Biochemist: The target is the polyisoprenoid-binding protein from Flavobacteriales, and its sequence is: MLFFYQKLKIMNYMKFLTIAFFFLATIAFAQNEPSVPTWSADVSHSNLGFKVKHKAISYTVGDFRDFDLTVQTPNGESFENATIKMIIQTGSINTANESRDKHLCGPDFFDATPYPQITFTSKKIRLKEGNNYEVLGDLSMHGVTKELTLFMVHNGTVKTRRGNELAGLYFSTTFKRSDFNIGEEMPTTVVADEIELNAEIEIVKQ
The binder is a nanobody, and the starting sequence is: DVQLVESGGGLVQPGGSLRLSCAASESISSFSLMAWYRQGPGEQRELVAVIFRDGFTEYADSVKGRFTISRDNAKNMVYLLMSNLRPEDTAVYYCNRSDKSPWGQGTQVTVSS

Co-folded model of the target and the binder:
Amino acid sequence: MLFFYQKLKIMNYMKFLTIAFFFLATIAFAQNEPSVPTWSADVSHSNLGFKVKHKAISYTVGDFRDFDLTVQTPNGESFENATIKMIIQTGSINTANESRDKHLCGPDFFDATPYPQITFTSKKIRLKEGNNYEVLGDLSMHGVTKELTLFMVHNGTVKTRRGNELAGLYFSTTFKRSDFNIGEEMPTTVVADEIELNAEIEIVKQ
Amino acid sequence: DVQLVESGGGLVQPGGSLRLSCAASESISSFSLMAWYRQGPGEQRELVAVIFRDGFTEYADSVKGRFTISRDNAKNMVYLLMSNLRPEDTAVYYCNRSDKSPWGQGTQVTVSS
Repeated sequence: MLFFYQKLKIMNYMKFLTIAFFFLATIAFAQNEPSVPTWSADVSHSNLGFKVKHKAISYTVGDFRDFDLTVQTPNGESFENATIKMIIQTGSINTANESRDKHLCGPDFFDATPYPQITFTSKKIRLKEGNNYEVLGDLSMHGVTKELTLFMVHNGTVKTRRGNELAGLYFSTTFKRSDFNIGEEMPTTVVADEIELNAEIEIVKQ
Repeated sequence: DVQLVESGGGLVQPGGSLRLSCAASESISSFSLMAWYRQGPGEQRELVAVIFRDGFTEYADSVKGRFTISRDNAKNMVYLLMSNLRPEDTAVYYCNRSDKSPWGQGTQVTVSS
């Protein structure tokens, strides 16, 4: 009778040690996973701009006032092999003309009610020359998704006195509004088909 | 096809005013836009003004601040109020649905002293 109690105590102690070992191993594994450096846009120090050529009237220049940009840099020092995700609130469009901004959000252009967001998701980022990159990704706008290339310049990285790490990025591309069914009734002789995107984005390492 | 008939042209002195009218044969309320064009002697037809169904307007730089486009959907009418007219405004004026409909005969505007 006494020997059975001692064996049972030893078995329970071995089971407890096995559970404690698996728990310690899972903690050690989780602590050894490196976090991917992640950056977010500082919208207050950024401008997400566009312009369209008016062949008979003038240029229209605007920006989007509400957006998020997230960048992940697995290599830490280079934006090569980084990921970029941008989410733009279509209703934040600003051309310094309230009537035009309402019109651009309407059914004939962006149709912001059913399509409240424009998104870009990167697929591949290549270093080209110096601090110039090509960003291949998917632009989703007005219910249409198209692959395009953004040209990106890394203007520099600084560390502030408060210890924040900031980087400046410049993005540029052109796309056709007809590829996204935007303003289909508007003749291209009045409002050009080609849209220029230019963005000056300050990102902050999280 | 929509039939479009322009009227209200005439001879006017520099600095004068005219109001052009465009009568449509069917409802214009669902059209995305309506526009006025003009063609001077030996010139290509050019856009003058556009009005969208939501009321938004755009103008050629040469007429901005002098011309006003408007529409009356209940009457199927589009208007062009022209003020401070100049000799270079001399042309045949046409209305159209963004060049997708047949052109009417237009209405002649002549600005001379």
Nothing here has been tested at the bench: the structures and every effect on binding are a model's predictions. The first candidate is a single swap in CDR2, Phe56Ala. How does it do?

Structural biologist: It scores far below the starting design, which stays the incumbent. In the starting model, the binder's Phe56 lies against Ser99, Arg100 and His103 on a helix of the target. With alanine, the model finds no dependable placement for the binder. The likely reason is size: a lone methyl group cannot cover what an aromatic ring covers.

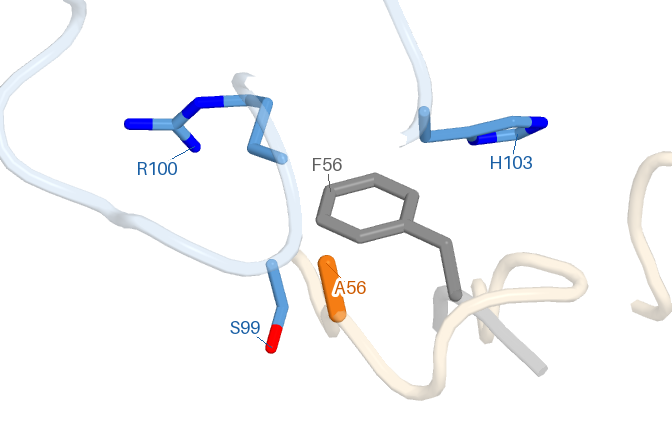
Phe56Ala beside the target's Ser99, Arg100 and His103, with the old side chain in gray, the new one in orange and the target's residues in blue. Throughout, dashed lines are the polar contacts of just the one model drawn; the description keeps to bonds found in a majority of the models.

Biochemist: Next, Phe56Ser in CDR2 comes together with Lys100His in CDR3.

Structural biologist: This pair is expected to hurt binding badly, so the incumbent is unchanged. Phe56 again gives up its place against Ser99, Arg100 and His103, while Lys100 only grazes the target's Glu184 and Glu185 to begin with. No trustworthy pose emerges for either replacement. Serine is small and polar, so it probably makes a poor stand-in for phenylalanine, though the pair doesn't separate the two effects.

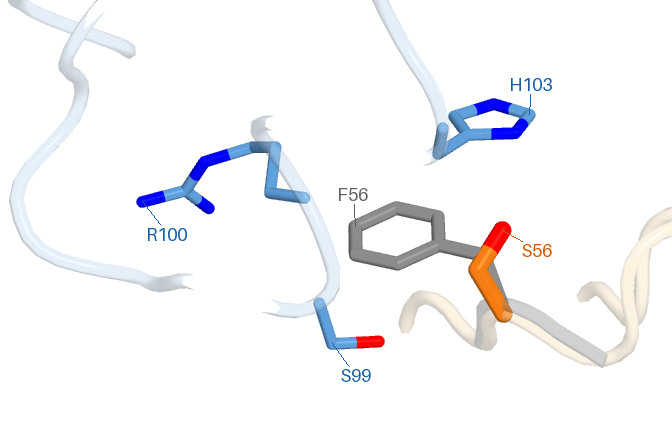
Phe56Ser, laid onto the earlier design's pose, near the target's Ser99, Arg100 and His103.

Biochemist: Two other CDR2 positions change in the next candidate: Phe52Leu and Tyr59Ala.

Structural biologist: It falls far below the incumbent, which stands. The binder's Phe52 sits among His103, Phe109 and Met186 of the target, and Tyr59 lightly touches Ile57. The new contacts can't be read with any confidence. Leucine is greasy but has no ring, which may matter beside His103 and Phe109; the loss of Tyr59 could equally contribute.

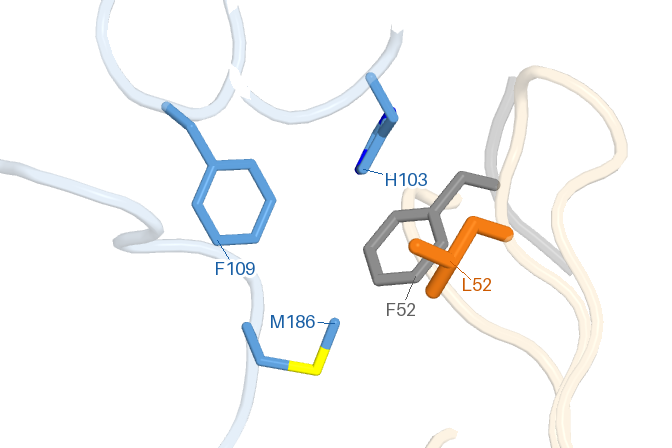
Phe52Leu with the target's His103, Phe109 and Met186.

Biochemist: Now a triple: Arg53Lys and Asp54Ser in CDR2, with Arg97Asp in CDR3.

Structural biologist: The modelled interface deteriorates severely, and the incumbent holds. Before the swaps, Arg53 forms a salt bridge with the target's Asp108, Asp54 hydrogen-bonds to His103, and Arg97 forms a salt bridge with Glu185. Afterwards the model settles on no reliable arrangement. Arg97Asp is a plausible contributor, since it sets a negative charge near the acidic Glu185, but the triple can't prove it.

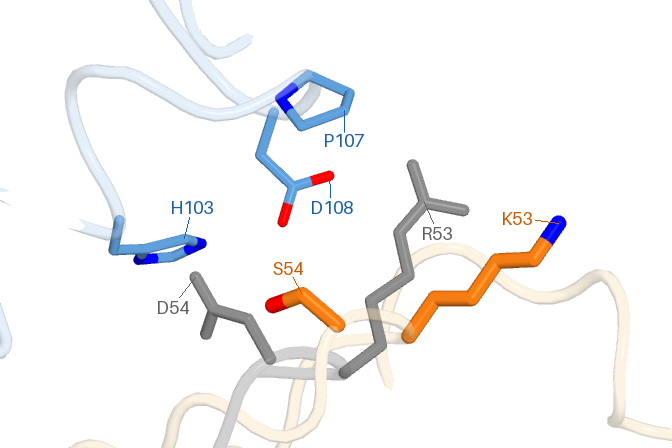
Arg53Lys and Asp54Ser near the target's His103, Pro107 and Asp108.

Biochemist: What about Phe52Tyr in CDR2, on its own?

Structural biologist: There is little to choose between this candidate and the incumbent, so the swap isn't carried forward. Tyr52 still rests against His103 and Met186 but no longer reaches Phe109, and the salt bridge between the binder's Arg97 and Glu185 disappears from the model. Keeping an aromatic ring probably preserves most of what Phe52 provides.

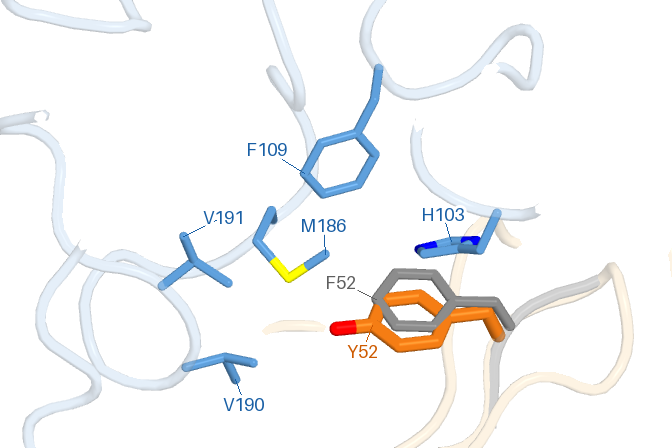
Phe52Tyr with nearby target residues, including His103, Phe109 and Met186.

Biochemist: Three CDR2 swaps arrive together next: Phe52Ile, Asp54Gly and Phe56Trp.

Structural biologist: That candidate scores far below the incumbent, which remains in place. The starting contacts are Phe52 with His103, Phe109 and Met186; Asp54 with His103; and Phe56 with Ser99, Arg100 and His103. None has a replacement the model can place confidently. Glycine has no side chain to hydrogen-bond to His103, which is one possible cause, but tryptophan's bulk or the loss of the ring at 52 may matter as much.

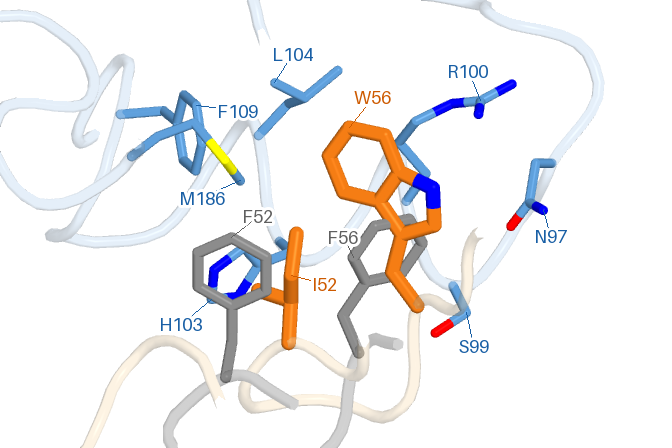
Phe52Ile and Phe56Trp among target residues including Ser99, Arg100, His103, Phe109 and Met186.

Biochemist: And Phe52Leu with Phe56Asn in CDR2, plus Ser98Gly in CDR3?

Structural biologist: Binding is expected to suffer heavily, and the incumbent is kept. Both CDR2 rings leave the target surface described above, and Ser98 gives up its contact with Pro187. The model offers no firm pose in return. Losing two aromatic side chains at once is a reasonable explanation, though the part played by Ser98Gly is unknown.

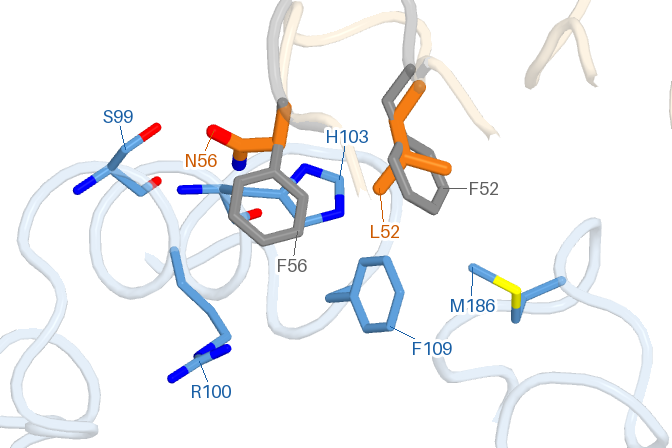
Phe52Leu and Phe56Asn, laid onto the earlier design's pose, near the target's Ser99, Arg100, His103, Phe109 and Met186.

Biochemist: The next candidate pairs Ser32Leu in CDR1 with Phe56Tyr in CDR2.

Structural biologist: It scores above the incumbent and replaces it, so both swaps are carried forward. Ser32 touches only Glu185, whereas Leu32 reaches both Asp108 and Glu185. Tyr56 keeps the contacts of Phe56 with Ser99, Arg100 and His103. Asp54 no longer lies against His103 but still hydrogen-bonds to it. The larger side chain at 32 may help by covering more surface, yet the gain can't be assigned to either swap alone.

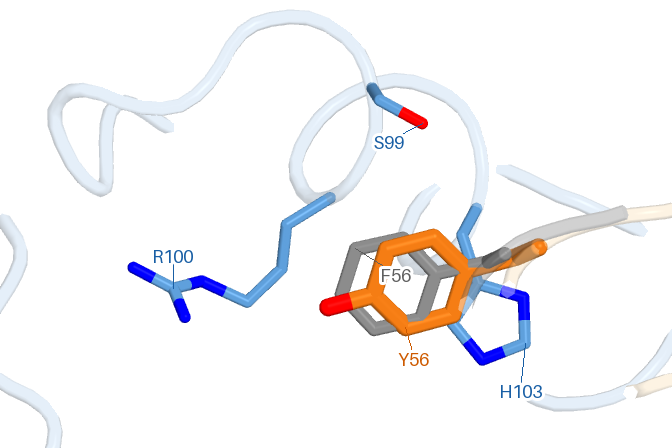
Phe56Tyr with the target's Ser99, Arg100 and His103.

Biochemist: From that new incumbent, take Leu32Gln in CDR1 with Arg53Asp and Asp54Ser in CDR2.

Structural biologist: The prediction drops far below the incumbent, which doesn't change. At stake are Leu32's contacts with Asp108 and Glu185, Arg53's salt bridge with Asp108, and Asp54's hydrogen bond to His103. What takes their place is too uncertain to describe. Arg53Asp would put like charges near each other, a likely source of trouble, although the other two swaps may add to it.

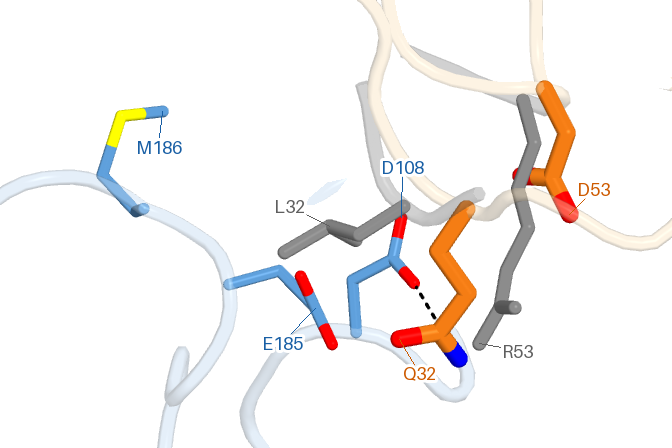
Leu32Gln and Arg53Asp near the target's Asp108, Glu185 and Met186.

Biochemist: Now Phe52Leu and Tyr56Phe in CDR2, with Ser98Trp in CDR3.

Structural biologist: The modelled interface worsens greatly, so the incumbent stays. Phe52, Tyr56 and Ser98 start from their familiar partners: His103, Phe109 and Met186 for the first; Ser99, Arg100 and His103 for the second; Pro187 for the third. No convincing pose follows. Tyr56Phe only restores the starting residue, so suspicion falls more on the lost ring at 52 or the bulky tryptophan at 98.

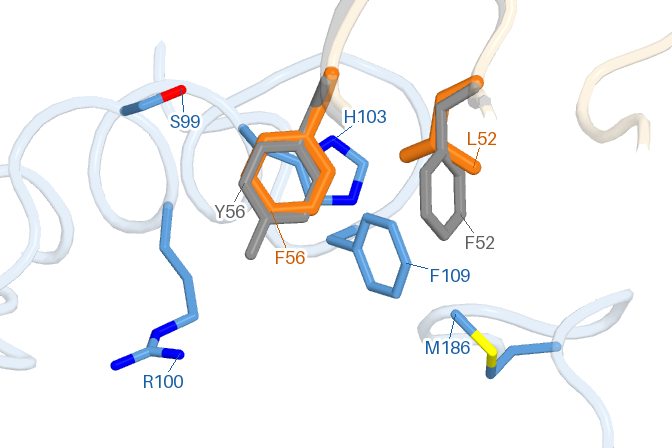
Phe52Leu and Tyr56Phe, laid onto the earlier design's pose, near the target's Ser99, Arg100, His103, Phe109 and Met186.

Biochemist: Next come Leu33Ile in CDR1 and both Phe52Tyr and Tyr56Leu in CDR2.

Structural biologist: Far below the incumbent again, and nothing is carried forward. Leu33 contacts Met186 beforehand, while Phe52 and Tyr56 hold their usual places; afterwards, the model can't position the binder reliably. Since Phe52Tyr alone makes little difference in the starting design, the missing ring at 56 is a stronger suspect, but Leu33Ile isn't cleared.

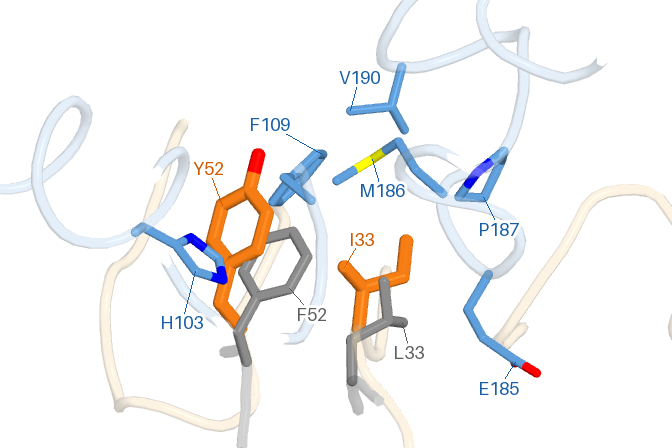
Leu33Ile and Phe52Tyr with target residues including His103, Phe109, Glu185, Met186 and Pro187.

Biochemist: A single CDR3 swap follows: Arg97Tyr.

Structural biologist: This one scores above the incumbent and takes over. In the model it replaces, Arg97 merely brushes Glu185; Tyr97 makes light contact with both Glu185 and Pro187. Elsewhere, Leu32 gains Gly183, Leu33 gains Pro187, and Tyr37 gains a hydrogen bond to Thr189, while Ser98 loses Pro187. An aromatic side chain may simply suit the neighborhood of Pro187 better than a charged one.

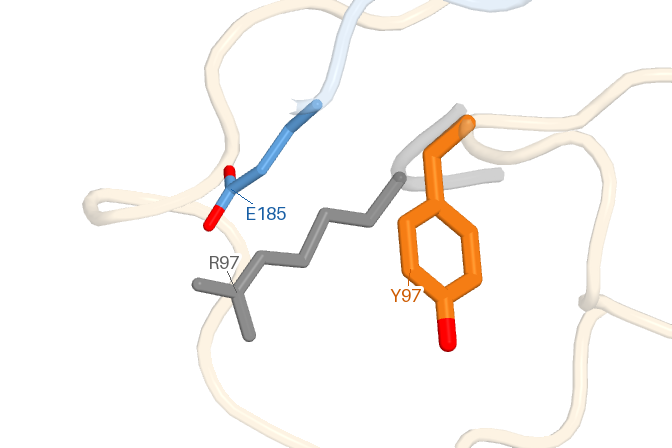
Arg97Tyr beside the target's Glu185.

Biochemist: Then Leu33Val in CDR1, Phe52Asn in CDR2 and Asp99Gly in CDR3.

Structural biologist: Binding is expected to be hurt badly, leaving the incumbent as it is. Leu33 contacts Met186 and Pro187, and Phe52 contacts His103, Phe109 and Met186. Asp99 touches Pro187 and hydrogen-bonds to both the backbone and the side chain of Thr188. The model can't say with confidence what survives. Polar asparagine is a doubtful replacement for Phe52, but all three swaps remain suspects.

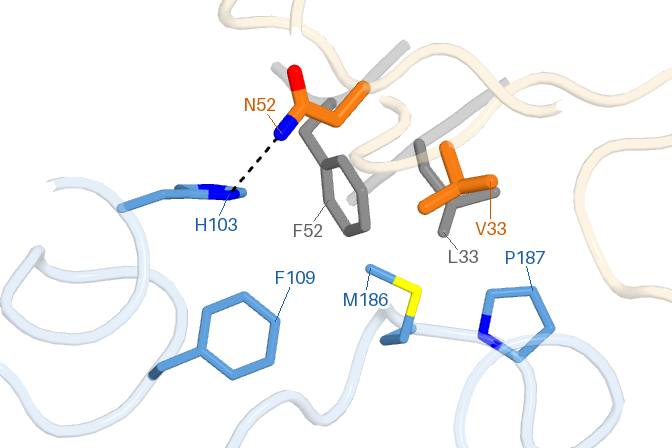
Leu33Val and Phe52Asn near the target's His103, Phe109, Met186 and Pro187.

Biochemist: What does Leu32Pro in CDR1 do by itself?

Structural biologist: Its score is about level with the incumbent's, so the swap is not kept. Pro32 holds on to Glu185 and Met186 but gives up Asp108 and Gly183. Val50 gains Val190 and Phe52 gains Val191, while the binder's own Glu58 loses a hydrogen bond to His54 of the target. These gains and losses may roughly cancel.

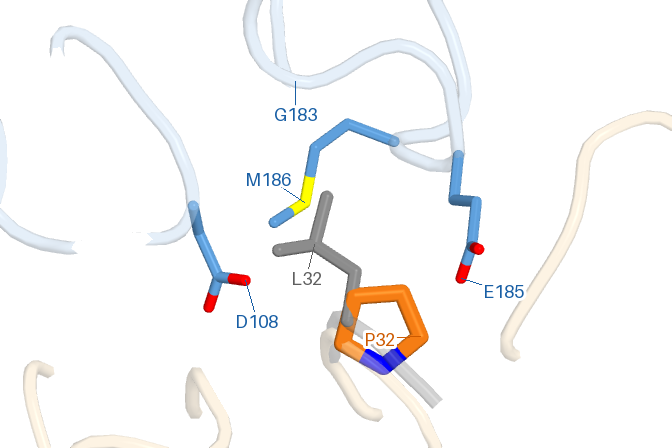
Leu32Pro with the target's Asp108, Gly183, Glu185 and Met186.

Biochemist: Two CDR3 swaps now: Tyr97Arg and Asp99Pro.

Structural biologist: The candidate lands far below the incumbent, which is retained. Arg97 has no steady contact with the target, and Pro99 keeps Pro187 but loses both hydrogen bonds to Thr188. Leu32 loses Gly183, Leu33 loses Pro187, and Tyr37 loses its hydrogen bond to Thr189; Asp54 regains contact with His103. Proline can't replace aspartate's side-chain hydrogen bonds, but which swap does more harm is unresolved.

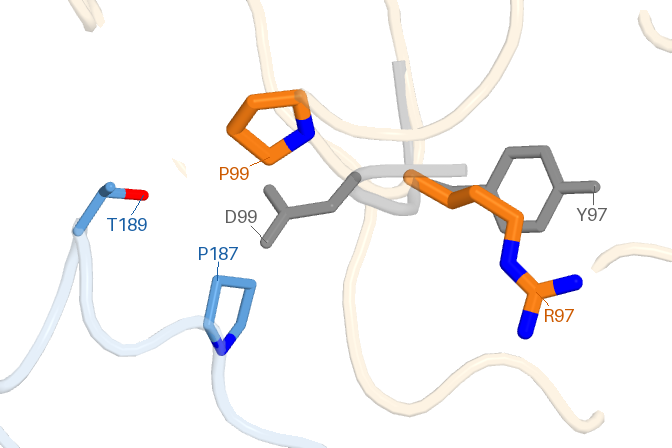
Tyr97Arg and Asp99Pro near the target's Pro187 and Thr189, with the old binder laid onto the new pose.

Biochemist: Finally, Leu32Pro in CDR1 joins Asp99Pro and Lys100Asp in CDR3.

Structural biologist: Here the modelled interface improves, and all three swaps enter the new incumbent. Pro32 keeps Glu185 and Met186, and Pro99 keeps Pro187 without the Thr188 hydrogen bonds. Residue 100 has no steady target contact before or after. Phe52 gains Val191, Arg53 adds a salt bridge with Glu185, and Tyr56 adds a hydrogen bond to Arg100; Tyr37 loses Thr189, and Glu58 loses its bond to His54. The added polar contacts may outweigh the losses, but the contacts don't show which swap is responsible.

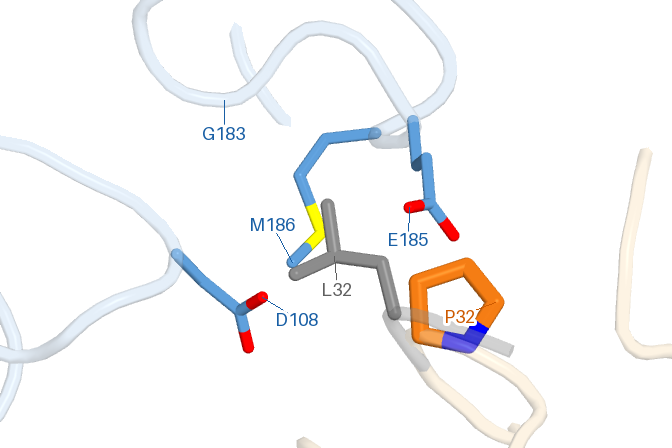
Leu32Pro with the target's Asp108, Gly183, Glu185 and Met186.

Biochemist: So which design finishes best, and what does this target want from a binder?

Structural biologist: That last incumbent is the overall best, predicted to be far better than the start, with moderate confidence in its interface. It carries Ser32Pro, Phe56Tyr, Arg97Tyr, Asp99Pro and Lys100Asp relative to the start. Its sequence is: DVQLVESGGGLVQPGGSLRLSCAASESISSFPLMAWYRQGPGEQRELVAVIFRDGYTEYADSVKGRFTISRDNAKNMVYLLMSNLRPEDTAVYYCNYSPDSPWGQGTQVTVSS

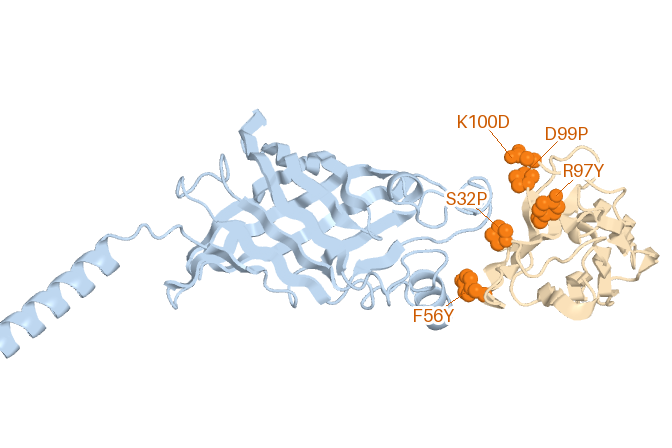
The whole final complex, with the target in pale blue, the binder in pale orange and the side chains that differ from the start as orange spheres.

Biochemist: And the lessons, position by position?

Structural biologist: The predictions favor an aromatic side chain at 56, against Ser99, Arg100 and His103. Phenylalanine and tyrosine both serve; alanine alone is costly, and serine, asparagine, leucine and tryptophan appear only in combinations that fail. Position 52 favors phenylalanine, with tyrosine about equal on its own; leucine, isoleucine and asparagine fail, always in company.

Arg53 suits the acidic Asp108 and Glu185, and Asp54 suits His103. Their replacements fail only in groups, so the case for each is suggestive. Putting an acid at 53 or 97, near those target acids, looks unwise for the same reason of charge.

At 32, leucine and proline score alike when swapped directly. Leu33, with Leu47 and Val50, offers greasy contact to target residues such as Pro187 and Val190; changes at 33 fail only alongside others, and 47 and 50 are never varied. Tyrosine is favored over arginine at 97. Proline at 99 depends on its companions: it appears in one failure and one gain, so it shouldn't be treated as a general improvement.